# Interface chemistry of a minibinder against a DUF2533 protein

The starting design is a helical minibinder of 89 residues that finds no well-defined seat on its target, a DUF2533 domain-containing protein from Bacillaceae. All structures and binding outcomes described here are computed rather than measured.

Target sequence: MEEVHKAISRHSQGQHEEVRTFIQLDASREQKIEEAITKCENKQPFSVSKINEITIKMNTMAKKVNLPLRQSVTPEMVREFVEKKNNG

Starting design: MSEREEYEEIRKEILEQLIELEKKIEELKNKKEKSEEEIKNLSEEIKKIKKEIKERADRLKEISKSQGLSGAPDQYKKLAEILEKDIKN

This is the structural model for those sequences.
Amino acid sequence: MEEVHKAISRHSQGQHEEVRTFIQLDASREQKIEEAITKCENKQPFSVSKINEITIKMNTMAKKVNLPLRQSVTPEMVREFVEKKNNG
Amino acid sequence: MSEREEYEEIRKEILEQLIELEKKIEELKNKKEKSEEEIKNLSEEIKKIKKEIKERADRLKEISKSQGLSGAPDQYKKLAEILEKDIKN
């Protein structure tokens, strides 16, 4: 049965696939940030752990291609952002 | 109009442009037979998209200083550079 992709082709094309994955992870990370912000705005409990699980995956890939690393998101960052939005 | 709303809008535009950039580069890289006009048009589109990503990333960096978010803007510029390097192969 063919369940195996026809082998990861060659090395140079793997960099494009890693970049595509990185972009997808970035979009997912921003979605989780939005979820945490919405919960914080609604005075509901929120977590940054899922955001930072993605942050770790992104940073692992960033190291492979010598990209700058992403900062972890802290609950204080989320609260500060919501406070600025409400005051602004 | 808020900085958060502007940040999200610019971020979404950059991500869409990165996807478009990758598609254009793949198109240029994988087609063995391209007319001179096709090569020129793709190259100009790639150059324009890279410039727009750089400009948007610079704006995002200004906004993110006040938001305390990560240094994603520098990553976007480097991602565009990485994608472009594959064209020379």

Each variant is made from the running best, initially the starting design, and compared with it.

## The binder's helices and loop

The first variant changes aspartate 74 to serine in helix 3, and predicted affinity is about the same. The binder's placement is uncertain with or without this negative charge, so there are no contacts to interpret. The swap is not kept.

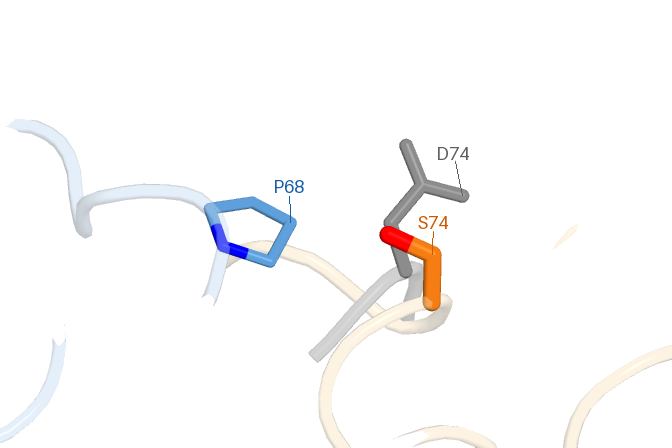
Aspartate 74 to serine near target Pro68, with the old side chain in gray, the new one in orange and the target in blue. Each close-up shows one of several predicted models, with close polar atoms joined by dashes; a bond that most other predictions lack is treated as absent in the text.

Combining glutamate 26 to tyrosine in helix 1 with tyrosine 76 to histidine and leucine 79 to glycine in helix 3 is predicted to impair binding. Placement remains unresolved. Glycine may destabilize the helix, but no single swap can be blamed, and all are discarded.

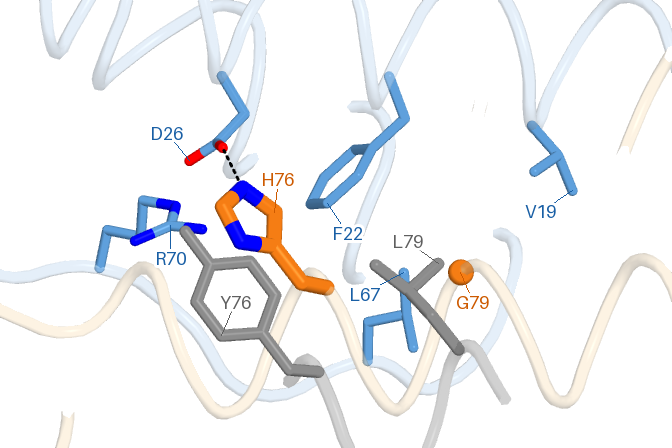
Leucine 79 to glycine and tyrosine 76 to histidine, with target Val19, Phe22, Asp26, Leu67 and Arg70.

The next variant joins tyrosine 7 to phenylalanine and glutamate 26 to arginine in helix 1 with leucine 69 to methionine in the loop before helix 3. It is predicted to bind about equally well. Neither Phe7 nor Met69 engages the target consistently, while binder Arg26 lies near target Arg20, a potentially repulsive pairing. The starting design stays.

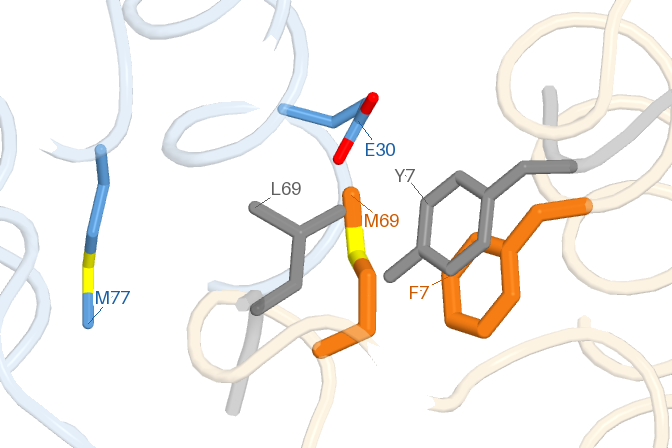
Leucine 69 to methionine and tyrosine 7 to phenylalanine, with target Glu30 and Met77.

With serine 70 to glycine in the loop, predicted affinity increases greatly. The previously unsettled binder now has a defined position, in which the Gly70 backbone hydrogen-bonds to target Arg29. Having no side chain, glycine may let the loop bend or approach the target in a way serine hinders. This variant becomes the running best.

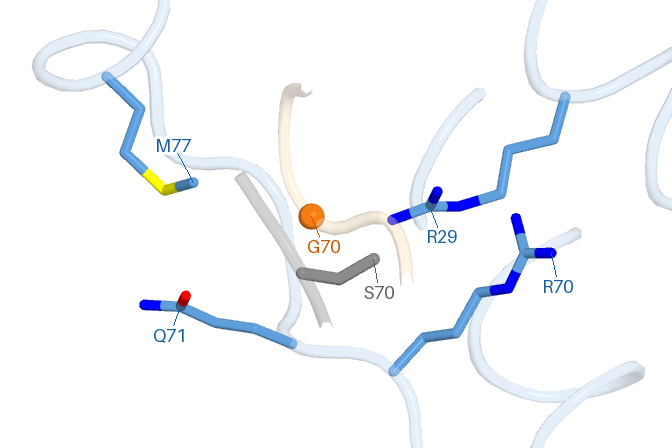
Serine 70 to glycine, with target Arg29, Arg70, Gln71 and Met77.

## The target surfaces around Phe22 and Ile33

Swapping glutamine 75 to phenylalanine in helix 3 is predicted to impair binding. Gln75 rests against target Phe22, Pro68 and Arg70, hydrogen-bonding to Arg70 and the Pro68 backbone. The ring lies against target Phe22, Met58, Leu67 and Arg70 but cannot make those bonds. Binder Glu8, Leu79 and Ile82 also lose their respective contacts with target Glu30, Leu67 and Val65. The new nonpolar contacts apparently fall short of compensating in this setting, and the variant is set aside.

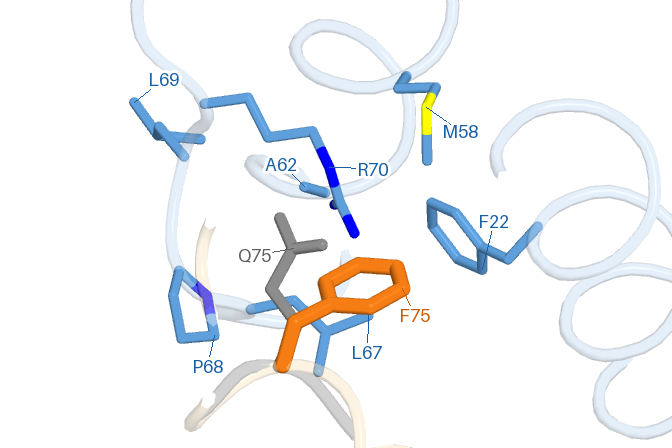
Glutamine 75 to phenylalanine, with target Phe22, Met58, Leu67, Pro68 and Arg70.

A variant carrying leucine 69 to glutamine in the loop is predicted to bind far more weakly. Binder Leu69 nestles among target Ile33, Ile37, Met77 and Phe81. Glutamine leaves this patch and hydrogen-bonds to target Arg29, which loses its bond to the binder's Gly70 backbone. A new contact between binder Ala72 and target Arg70 seems a poor exchange for the hydrophobic packing, and leucine is retained.

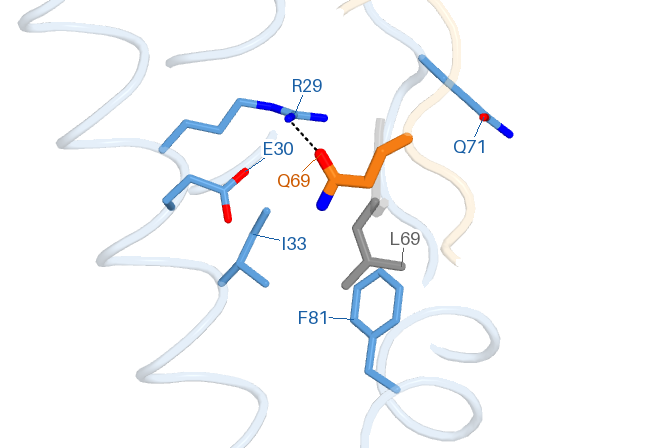
Leucine 69 to glutamine, with the old binder overlaid on the new pose beside target Arg29, Glu30, Ile33, Gln71 and Phe81.

## Polar positions along helices 1 and 3

Predicted affinity is lower after changing glutamate 22 to tyrosine in helix 1. Glu22 touches and hydrogen-bonds to target His16 and forms a salt bridge with target Arg20, whereas tyrosine only lies against the histidine. The effect spreads along the helix: binder Glu26 loses its hydrogen bond to target His16, and binder Glu8 and Ile19 separate from target Glu30 and Ile23. These losses probably outweigh a new bond from the binder's Ser66 backbone to target Lys84. The swap is dropped.

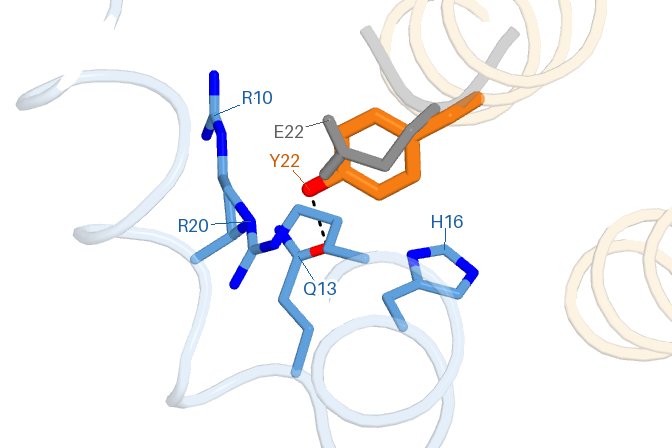
Glutamate 22 to tyrosine, with target Arg10, Gln13, His16 and Arg20.

Near the start of helix 1, glutamate 8 to leucine leaves predicted affinity essentially unchanged. Glu8 sits close to the like charges of target Glu30 and Glu34, and leucine rests against both. Any relief from repulsion may be offset by placing a hydrocarbon beside carboxylates, which prefer water or polar partners. The running best is unchanged.

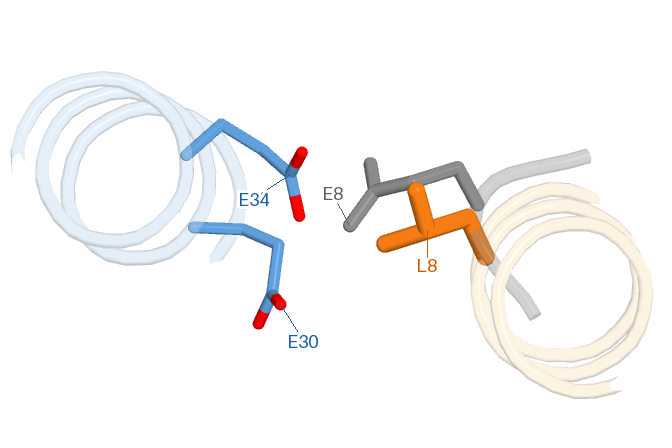
Glutamate 8 to leucine, with target Glu30 and Glu34.

In helix 3, aspartate 74 to glutamate is predicted to improve binding. Aspartate has no consistent target partner, and the longer glutamate only grazes target Pro68. Meanwhile, binder Leu79 loses contact with target Val19, and binder Asp86 its hydrogen bond to target Ser12. The contacts do not explain the gain, although glutamate's greater helix propensity could contribute. Glu74 joins Gly70 in the running best.

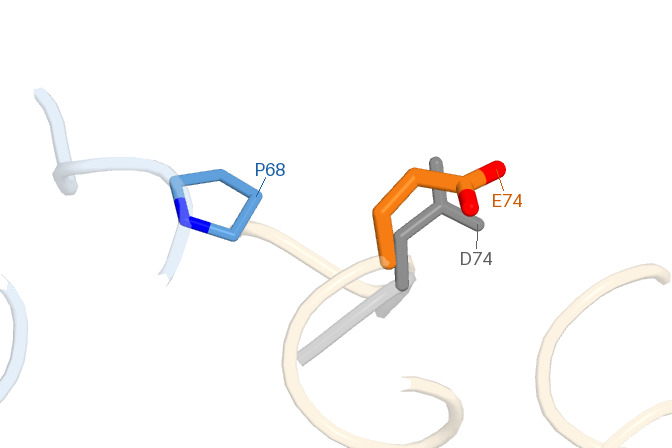
Aspartate 74 to glutamate, with target Pro68.

The next variant combines glutamate 8 to glutamine, glutamate 22 to isoleucine and glutamine 75 to phenylalanine, and is predicted to bind more tightly. Neutral Gln8 replaces a like-charge pairing with hydrogen bonds to target Glu30 and Glu34. Ile22 gives up glutamate's hydrogen bond and salt bridge to lie across target His16, Val19 and Arg20, while binder Glu26 takes over the bridge to that arginine. Phe75 again trades hydrogen bonds for contact with target Met58 and Leu67.

Elsewhere, binder Gly70 gains a backbone-to-backbone hydrogen bond with target Gln71 and binder Leu79 regains target Val19, although binder Ile82 and Leu83 part from target Val65 and His16. Phe75 alone was unfavorable in an earlier background, so either its effect depends on context or the accompanying swaps outweigh it. All three are carried forward, with no individual credit assignable.

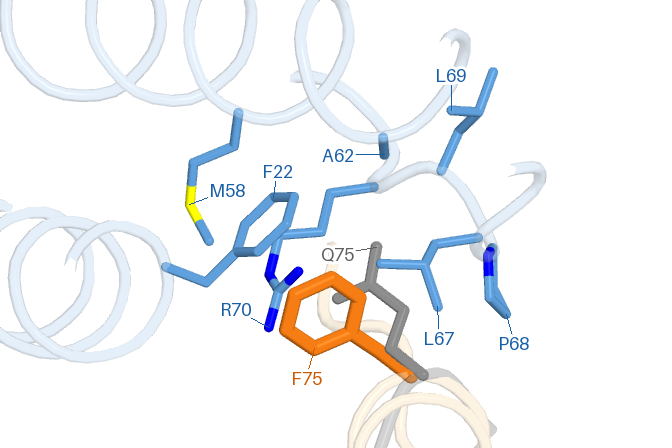
Glutamine 75 to phenylalanine within the combined variant, with target Phe22, Met58, Leu67, Pro68 and Arg70.

## The target helix from Ile23 to Ile37

Changing isoleucine 19 to leucine in helix 1 makes no appreciable difference to predicted affinity. Both isomers touch target Ile23, which suggests that this hydrophobic contact tolerates either branching pattern. Ile19 stays.

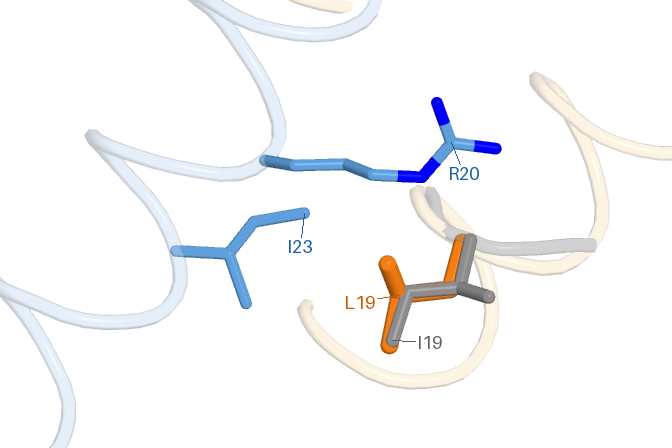
Isoleucine 19 to leucine, with target Arg20 and Ile23.

With arginine 4 to threonine at the start of helix 1, predicted affinity decreases sharply. Arg4 forms salt bridges with target Glu30 and Glu34 and leans on target Phe81; the short, neutral threonine merely brushes that ring. Binder Leu15 and Leu69 also lose contact with target Asp26 and Ile33, and the loop's backbone bond to target Gln71 disappears. Arginine's reach and charge plausibly hold this end of the interface together, and it is retained.

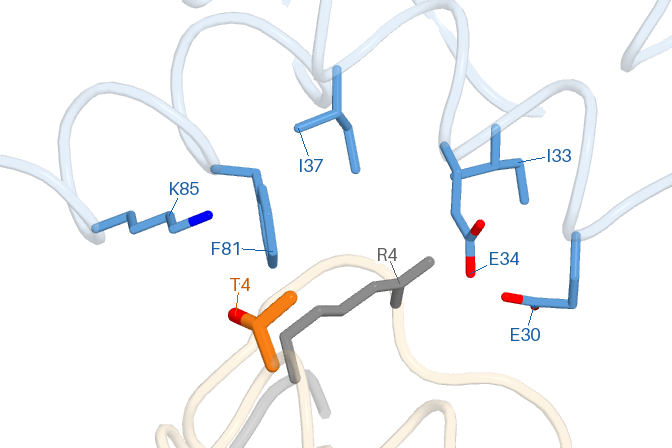
Arginine 4 to threonine, with target Glu30, Ile33, Glu34, Ile37 and Phe81.

A variant with arginine 11 to isoleucine in helix 1, plus leucine 69 to alanine and glycine 70 to methionine in the loop, is predicted to bind far worse. Ile11 still touches target Glu30 but cannot reproduce arginine's salt bridge to target Asp26. Ala69 only skims target Gln71 and Met77. Met70 partly fills the vacated hydrophobic patch, meeting target Ile33, Val73, Met77 and Phe81, and keeps the backbone bond to target Arg29 but not the one to Gln71.

Binder Arg4 and Leu15 gain contacts with target Ile37 and Ala27, but binder Arg4, Gln8 and Tyr76 lose their respective polar links to target Glu30, Glu34 and Arg70. The added packing seems unable to replace the polar network, though the swaps' separate costs are unknown. None is kept.

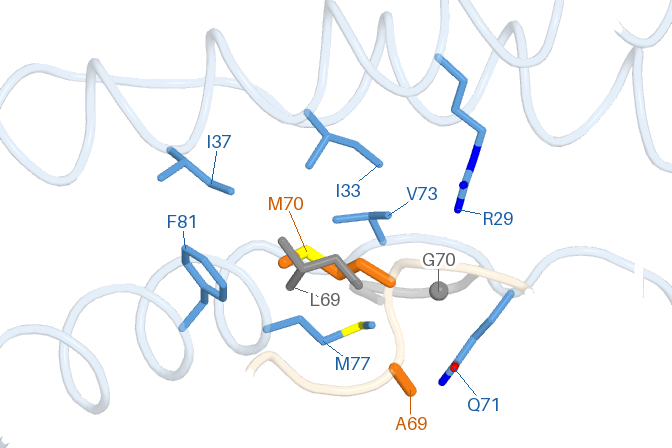
Glycine 70 to methionine and leucine 69 to alanine, with target Arg29, Ile33, Ile37, Gln71, Val73, Met77 and Phe81.

Midway along helix 1, leucine 15 to lysine is predicted to impair binding. Leucine lies against target Ile23 and Asp26; lysine keeps the first contact and forms a salt bridge with the aspartate. Binder Tyr7 and Arg11 gain hydrogen bonds too, but binder Gln8 and Tyr76 lose theirs to target Glu30 and Arg70, and binder Ile19 leaves target Ile23. The new bridge may not repay the cost of partly burying a charge and disturbing its neighbors. Leu15 remains.

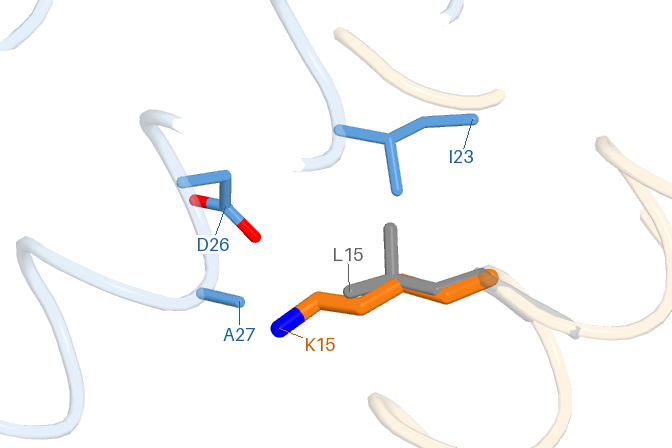
Leucine 15 to lysine, with target Ile23, Asp26 and Ala27.

## The target surfaces around Leu67 and His16

Predicted affinity is lower with isoleucine 82 to alanine in helix 3. Isoleucine reaches target Leu67, whereas alanine makes no lasting contact. Binder Phe75 shifts from target Arg70 to Pro68, and binder Tyr76 and Lys78 lose packing against target Asp26 and Leu67. Bulk here appears to help seat the helix, and Ile82 is kept.

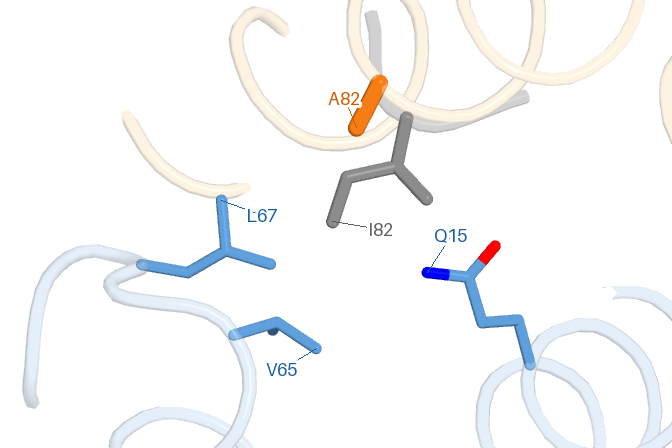
Isoleucine 82 to alanine, with target Gln15, Val65 and Leu67.

A variant with isoleucine 22 to valine in helix 1 is predicted to bind more weakly. One carbon smaller, valine still meets target His16 and Val19 but no longer reaches Arg20. That arginine also loses its salt bridge with binder Glu26, and binder Lys78 and Leu79 separate from target Leu67 and Phe22. Fit therefore seems to matter beyond hydrophobicity alone, and Ile22 stays.

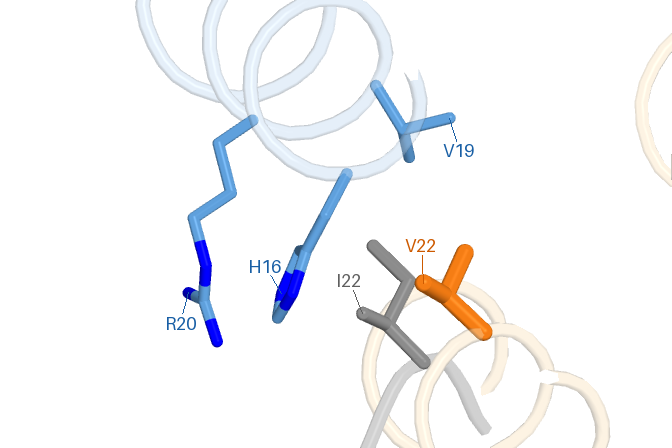
Isoleucine 22 to valine, with target His16, Val19 and Arg20.

## The interface as a whole

The best design overall carries Gln8, Ile22, Gly70, Glu74 and Phe75. It has a confidently modelled interface and is predicted to bind far better than the starting design.

Final design: MSEREEYQEIRKEILEQLIELIKKIEELKNKKEKSEEEIKNLSEEIKKIKKEIKERADRLKEISKSQGLGGAPEFYKKLAEILEKDIKN

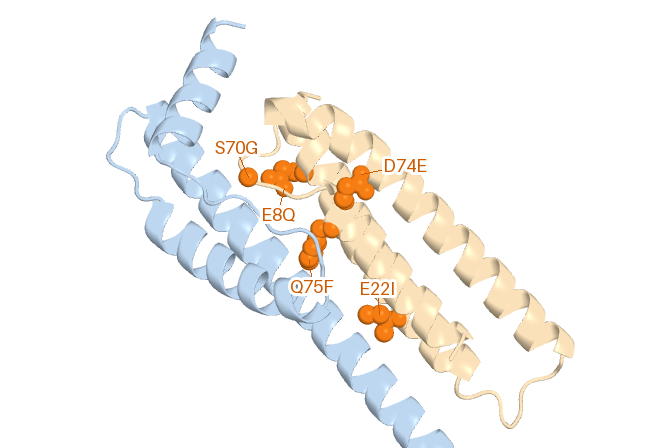
The final complex, with the target in pale blue, the binder in pale orange and side chains that differ from the start as orange spheres.

Along binder helix 1, the predictions favor long, positive side chains facing the target's acidic Asp26, Glu30 and Glu34. The evidence is clearest for Arg4, while Arg11 and the neutral, hydrogen-bonding Gln8 are supported only by combined swaps and contacts. Farther along, aliphatic Leu15, Leu18 and either isoleucine or leucine at 19 cover target Ile23. Binder Ile22 and Glu26 then provide packing and polar partners for target His16 and Arg20.

In the binder's loop, the predictions strongly favor glycine over serine at 70, and leucine at 69 for the hydrophobic patch of target Ile33, Ile37, Met77 and Phe81. In helix 3 they favor glutamate at 74 and a bulky nonpolar face, with Leu79 and Ile82 directed at the surface formed by target Val19, Phe22 and Leu67. Binder Tyr76 and Asp86 add hydrogen bonds, while Phe75 extends the nonpolar face without a demonstrated benefit of its own. The changes to avoid, by these predictions, are shortening binder Arg4, Ile22 or Ile82, placing tyrosine at 22, and giving up Leu15 or Leu69 for a polar side chain, even one that makes a new salt bridge or hydrogen bond.